# Substitutions in a minibinder against bacterial acylphosphatase

The target is a bacterial acylphosphatase, a small enzyme that hydrolyzes acyl phosphates. The site comprises a helix rich in aromatic and basic residues, together with neighboring loops and strands.

Target sequence: MKRAEIIVNGLVQGVGFRYYVLRHAQKLGLKGYVKNLFSGEVLTVVEGEEYKIEELFNLIKIGPPMSDVKNAFIKWFEPKNEFTKFEIRY

Starting binder, 93 residues: SEGKRLVELIKKDPEKGAEEFIKYAEGVTDPDILRDLLLELLKFIKEIDAQGNVSDEEFELNLKRLFNAGKAMRKVAKKLGGPEAEEIANQIF

The two are predicted to dock like this:
Amino acid sequence: MKRAEIIVNGLVQGVGFRYYVLRHAQKLGLKGYVKNLFSGEVLTVVEGEEYKIEELFNLIKIGPPMSDVKNAFIKWFEPKNEFTKFEIRY
Amino acid sequence: SEGKRLVELIKKDPEKGAEEFIKYAEGVTDPDILRDLLLELLKFIKEIDAQGNVSDEEFELNLKRLFNAGKAMRKVAKKLGGPEAEEIANQIF
């Protein structure tokens, strides 16, 4: 069990980015949330197996077809085990 | 309502539906109508966001729907302006 926070910038809002992350996180069995930040960035907070979080991060760096991810950052934390599902937050 | 009809067009043909939505909105000056258009787009986007277990084909179509609904939302929000439009746009962007 690991916890990560992932932030992307670029053309990442208004392109279905959160839905893309939701789909992949759910297929990987990861829990947490994805949301748009007022800065124009997209934040993903996720808990699960480290390998699966790394796979999600690789998918986030690609993004959906209409996106343009310029930078992606990941930071690791101690798990809080606070999530029961993966969801889009507003 | 016209907002519901236009959202159905985006659902069926995302690119052309968005073009029709935007063209209609360009002729609207009534802020109540613009607000209704925003709310129908938001409702549609949230309905898609709730669809977690769809086929790969439907997933790809939903990405196109979200992108094109976002284009329409951005246009209407810009035209309406003000704090309400900004809040709705922030939920989508």
């Amino acid at each position: 069990m690991k916890r990560a926070e992932i932030i992307v910038n670029g053309l990442v809002q208004g392109v279905g980015f959160r839905y893309y992350v939701l789909r992949h996180a759910q297929k990987l069995g990861l829990k947490g949330y994805v949301k748009n930040l007022f800065s124009g960035e997209v934040l993903t907070v996720v808990e699960g197996e480290e390998y699966k979080i790394e796979e999600l991060f690789n998918l986030i760096k690609i993004g959906p077809p209409m996106s343009d991810v310029k930078n992606a950052f990941i930071k690791w934390f101690e798990p809080k085990n606070e999530f029961t599902k993966f969801e889009i937050r507003y | 309502s016209e907002g519901k009809r236009l959202v159905e067009l985006i659902k069926k043909d995302p690119e052309k539906g968005a073009e029709e939505f935007i063209k209609y909105a360009e002729g609207v000056t009534d802020p109540d109508i613009l607000r209704d258009l925003l709310l129908e787009l938001l409702k549609f986007i949230k309905e898609i966001d709730a669809q977690g277990n769809v086929s790969d084909e439907e997933f790809e179509l939903n990405l196109k729907r979200l992108f094109n609904a976002g284009k329409a939302m951005r246009k209407v929000a810009k035209k309406l302006g003000g704090p309400e439009a900004e809040e709705i746009a922030n939920q989508i962007f």

Every structure and binding outcome described here is a computational prediction, not a measurement. Each design is built from and compared with the working design, the best variant so far. Substitutions are always in the binder.

## Phe93 to Leu

Problem: Is the Phe93 to Leu variant predicted to bind the target more strongly?

Solution: Yes, it appears to bind more strongly in the model. At the binder's C-terminus, phenylalanine rests against target Gly14 and makes a backbone hydrogen bond to target Asn36. Leucine instead bonds backbone to backbone with Gly14, so a smaller hydrophobic residue may fit this loop better. Leu93 is carried forward.

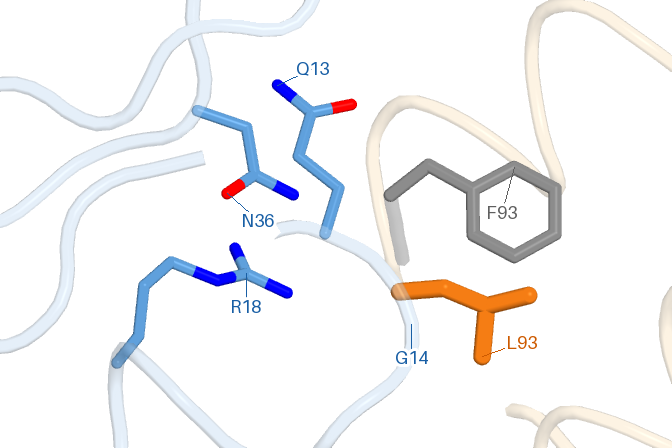
Phe93 to Leu, with the old side chain gray, the new one orange, and target Gln13, Gly14, Arg18 and Asn36 blue. Each close-up shows one of several predicted models, with close polar atoms joined by dashes; the text counts only contacts that most of the models share.

## Asn53 to Tyr

Problem: State how Asn53 to Tyr alters the interaction between binder and target.

Solution: The predicted interaction is diminished. This loop asparagine only grazes target Arg23, whereas tyrosine lies against it. However, backbone hydrogen bonds to target Tyr19 and Arg23 disappear, as does a salt bridge to target Lys27, suggesting that the ring displaces the loop.

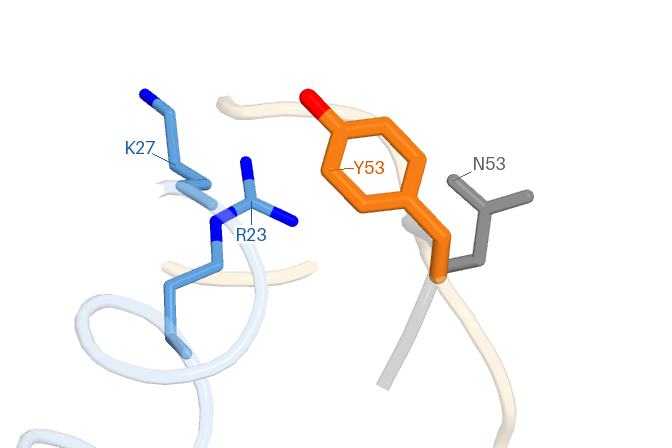
Asn53 to Tyr, with target Arg23 and Lys27.

## Asp49 to Leu, Leu63 to His, Leu93 to Lys

Problem: Do these substitutions disrupt the binder's association with the target?

Solution: Yes, predicted association is severely disrupted. Beforehand, Asp49 hydrogen-bonds to target Tyr90, Leu63 touches target Gly16 and Pro64, and Leu93 bonds to target Gly14. The variant cannot be placed reliably, so its contacts offer no explanation.

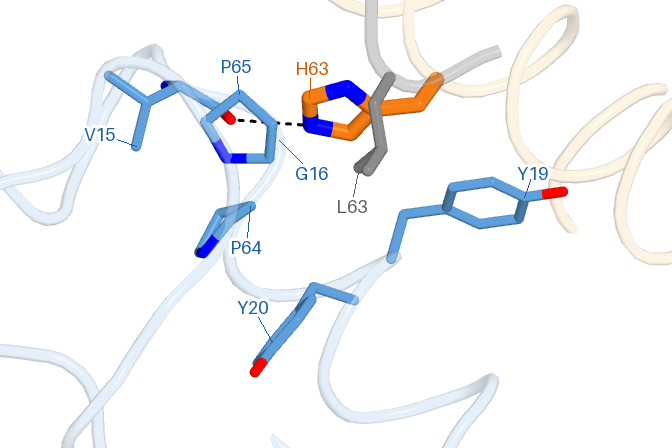
Leu63 to His, with target Gly16, Tyr19 and Pro64.

## Ile48 to Leu, Asn62 to Thr, Leu66 to Val

Problem: Should I expect these substitutions to leave binding intact, or change it?

Solution: Expect a large change for the worse. All three original helix residues touch target Tyr19, with Asn62 also hydrogen-bonding to it and Leu66 reaching target Gly16. None of the replacements holds a steady contact. Together they probably dismantle the pocket around the tyrosine.

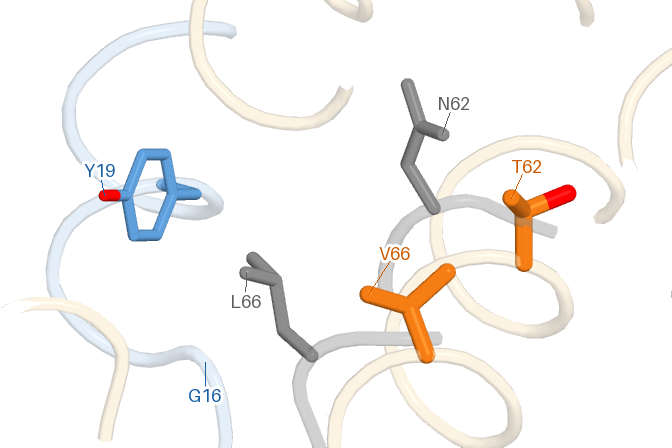
Leu66 to Val and Asn62 to Thr, with target Gly16 and Tyr19.

## Phe59 to Tyr

Problem: Is the Phe59 to Tyr variant predicted to bind more strongly?

Solution: No, predicted binding appears comparable. Either ring on helix 4 sits against target Tyr19, Tyr20 and Arg23, although binder Leu63 loses touch with target Pro64. The hydroxyl seems to add little, and Phe59 stays.

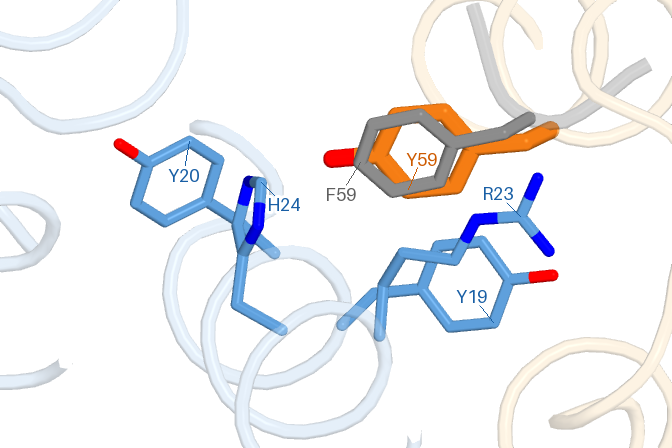
Phe59 to Tyr, with target Tyr19, Tyr20, Arg23 and His24.

## Leu93 to Asp

Problem: State how Leu93 to Asp alters the interaction.

Solution: The modelled interaction is diminished. Aspartate keeps the backbone bond to target Gly14 and adds a salt bridge to target Arg18 and hydrogen bonds to the target backbone at Phe17 and Arg18. Meanwhile, binder Ile92 loses contact with target Tyr90. The cost of stripping water from the carboxylate may outweigh the new bonds.

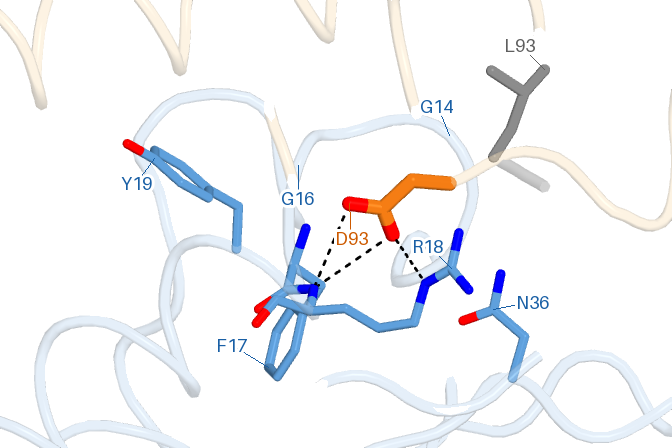
Leu93 to Asp, with target Gly14, Gly16, Phe17 and Arg18.

## Gly52 to Pro

Problem: Does Gly52 to Pro disrupt association with the target?

Solution: No, association is predicted to be promoted. Proline retains glycine's backbone hydrogen bond to target Arg23 and adds packing against target Leu22 and Gln26, though binder Ser55 loses its bond to Arg23. The ring may also stiffen the loop in a useful shape. Pro52 joins the working design.

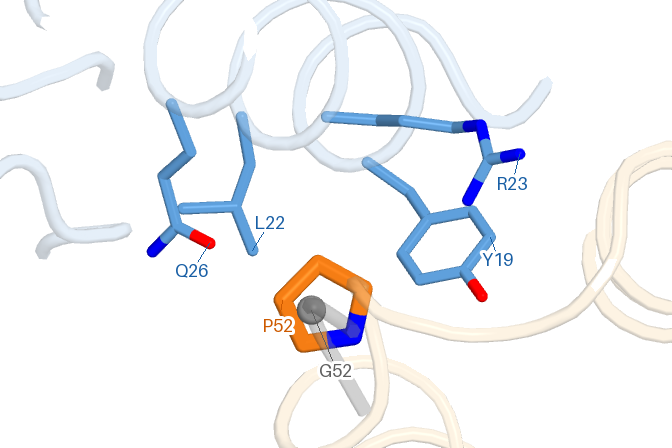
Gly52 to Pro, with target Leu22, Arg23 and Gln26.

## Ser55 to Glu

Problem: Should I expect Ser55 to Glu to leave binding intact, or change it?

Solution: Expect it to stay intact. Both loop residues merely brush target Arg23, so the added charge yields no salt bridge. Binder Pro52 loses contact with target Gln26 at no evident cost. Ser55 stays.

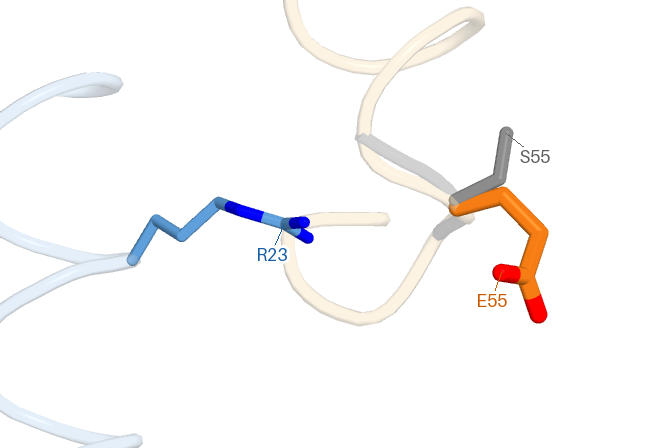
Ser55 to Glu, with target Arg23.

## Phe67 to Arg, Arg74 to Asp, Gln91 to Tyr

Problem: Is this design predicted to bind more strongly?

Solution: No, it appears to bind more weakly in the model. Arg67 keeps phenylalanine's contact with target Met66 but loses target Val15, and Asp74 gives up a marginal contact. Tyr91 keeps a backbone bond to target Arg18 and gains packing against target Tyr90. Placing charge on a hydrophobic patch may hurt, but no substitution is isolated.

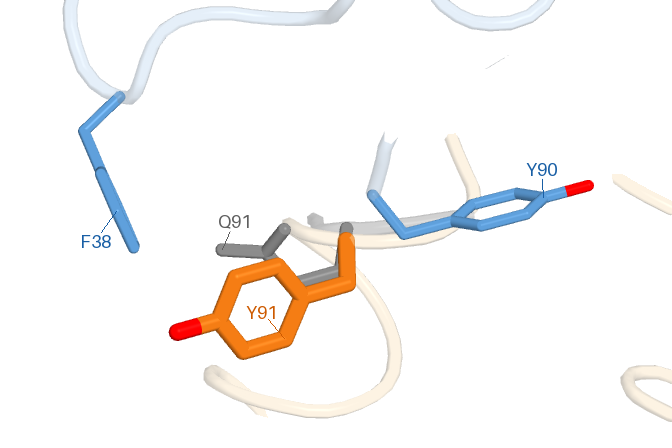
Gln91 to Tyr, with target Phe38 and Tyr90.

## Ile48 to Phe

Problem: State how Ile48 to Phe alters the interaction.

Solution: The predicted interaction is greatly diminished. This helix 3 position still touches target Tyr19, but binder Leu66 separates from target Gly16. The larger ring may crowd the pocket, though the contacts hardly explain so large a drop.

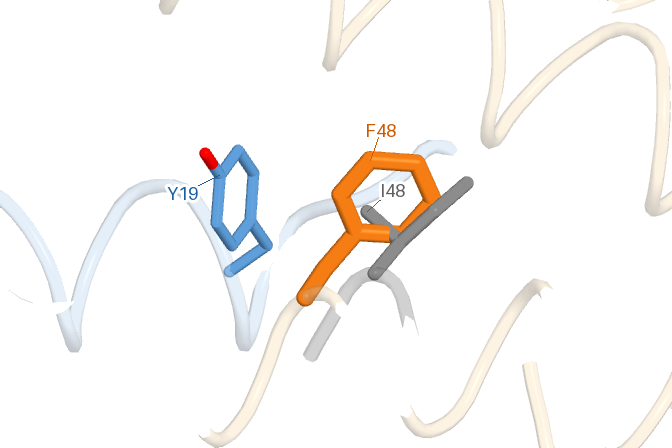
Ile48 to Phe, with target Tyr19.

## Asp49 to Ala, Asp56 to Asn, Phe59 to Leu

Problem: Do these substitutions disrupt association?

Solution: Yes, computed association is severely disrupted. Position 49 trades contacts with target Ile88 and Tyr90 for a backbone bond to target Arg23. Position 56 exchanges its Arg23 salt bridge for a hydrogen bond to target Lys27, and Leu59 no longer reaches target Tyr20. The intervening binder loop also changes its contacts, apparently without compensating for the combined losses.

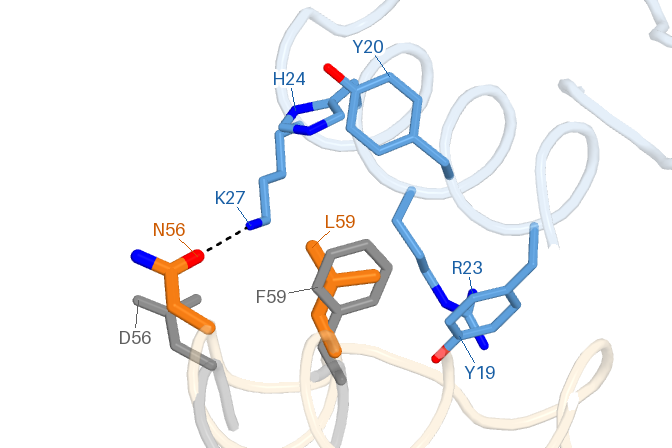
Phe59 to Leu and Asp56 to Asn, with target Tyr19, Tyr20, Arg23 and Lys27.

## Leu63 to Tyr

Problem: Should I expect Leu63 to Tyr to leave binding intact, or change it?

Solution: Expect it to become much worse. Leucine on helix 4 touches target Gly16 and Pro64. Tyrosine also reaches target Val15, Pro65 and Met66 and hydrogen-bonds to the target backbone, yet binder Leu66 loses Gly16. The extra bulk may wedge the surfaces apart.

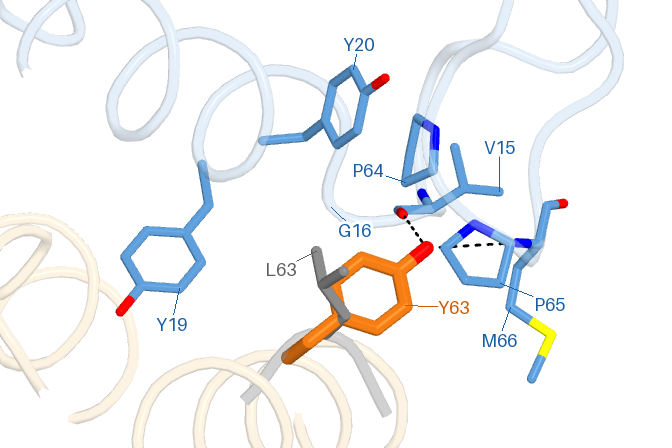
Leu63 to Tyr, with target Val15, Gly16, Pro64, Pro65 and Met66.

## Arg74 to Lys

Problem: Is the Arg74 to Lys variant predicted to bind more strongly?

Solution: No, modelled binding appears comparable. Arginine on helix 4 only skims target Gln13 and Gly14, and lysine makes no lasting contact, so there is probably little to lose. Arg74 stays.

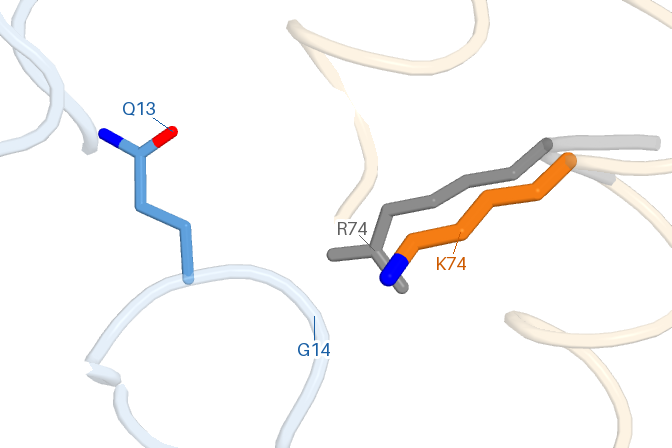
Arg74 to Lys, with target Gln13 and Gly14.

## Pro52 to Glu, Phe67 to Leu, Leu93 to Ala

Problem: State how these substitutions alter the interaction.

Solution: The predicted interaction is sharply diminished. Glu52 loses proline's contacts with target Leu22, Arg23 and Gln26, and Ala93 loses the backbone bond to target Gly14. Leu67 still meets target Val15 and Met66. The losses suggest that both loop anchors loosen, but the individual effects cannot be separated.

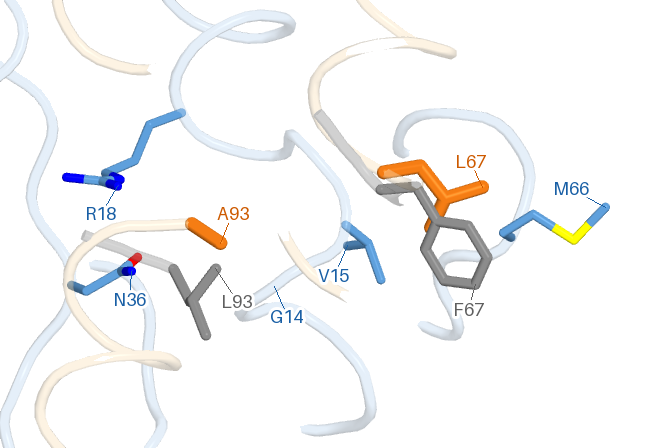
Leu93 to Ala and Phe67 to Leu, with target Gly14, Val15 and Met66.

## Asp49 to Glu, Phe67 to Tyr, Ile92 to Gly

Problem: Do these substitutions disrupt association?

Solution: No, predicted association is promoted. The longer Glu49 keeps contacts with target Ile88 and Tyr90 while adding a salt bridge to target Arg18 and packing against target Tyr19. Tyr67 still covers target Val15 and Met66. Gly92 gives up Tyr90 but keeps its backbone bond to Arg18, and binder Asn90 gains contacts with target Asn36 and Phe38. Glutamate's reach and glycine's flexibility may both help, but credit belongs to the set. All three are carried forward.

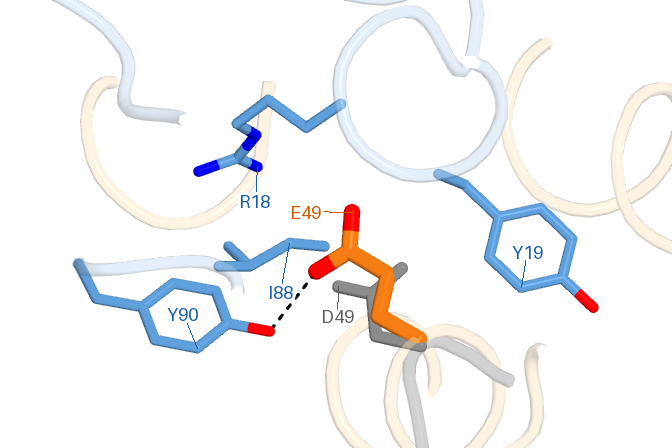
Asp49 to Glu, with target Arg18, Tyr19, Ile88 and Tyr90.

## Phe59 to Val, Leu66 to Thr, Arg74 to Tyr

Problem: Should I expect these substitutions to leave binding intact, or change it?

Solution: Expect a large change for the worse. Val59 keeps target Arg23 but loses target Tyr19 and Tyr20. Thr66 also loses Tyr19, and Tyr74 lacks the hydrogen bond that arginine now makes to the backbone of target Gln13. Binder Glu49 loses its salt bridge too. The shorter side chains at 59 and 66 probably leave Tyr19 poorly enclosed, although neither is tested alone.

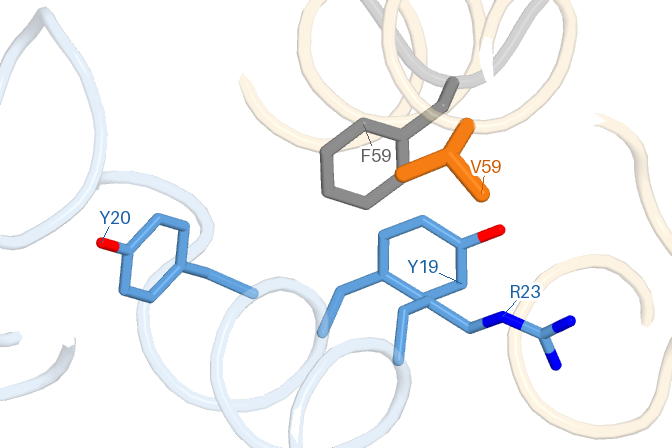
Phe59 to Val, with target Tyr19, Tyr20 and Arg23.

## What this target wants from a binder

The best design combines Phe93 to Leu, Gly52 to Pro, Asp49 to Glu, Phe67 to Tyr and Ile92 to Gly, and is predicted to bind far better than the start.

Final sequence: SEGKRLVELIKKDPEKGAEEFIKYAEGVTDPDILRDLLLELLKFIKEIEAQPNVSDEEFELNLKRLYNAGKAMRKVAKKLGGPEAEEIANQGL

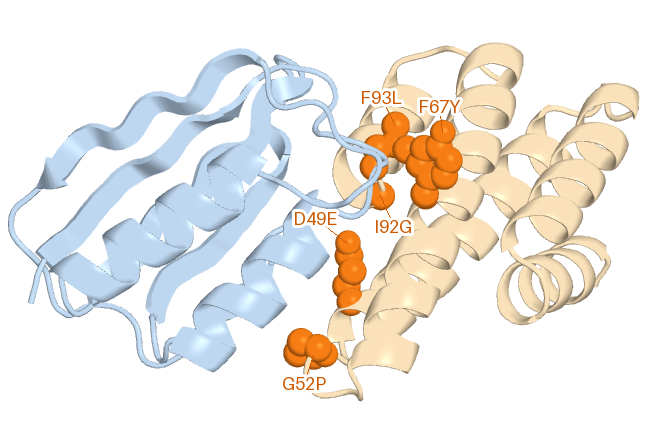
The final complex, with the target pale blue, the binder pale orange and side chains that differ from the start as orange spheres.

The predictions favor a close fit around target Tyr19, built from binder Ile48, Asn62, Leu66 and phenylalanine or tyrosine at 59. Beside it, binder Leu63 and an aromatic residue at 67 cover the target's nonpolar loops. They also favor proline at binder position 52 and leucine at 93. In the best model, acidic binder residues Glu49 and Asp56 pair with target Arg18 and Arg23, although the support for Glu49, Tyr67 and Gly92 is joint.

The predictions disfavor bulky rings at binder positions 48, 53 and 63, aspartate at 93, and combinations that shorten the side chains around target Tyr19. Extra contacts alone are a poor guide, since several designs gain them locally, lose others nearby and are predicted to bind more weakly.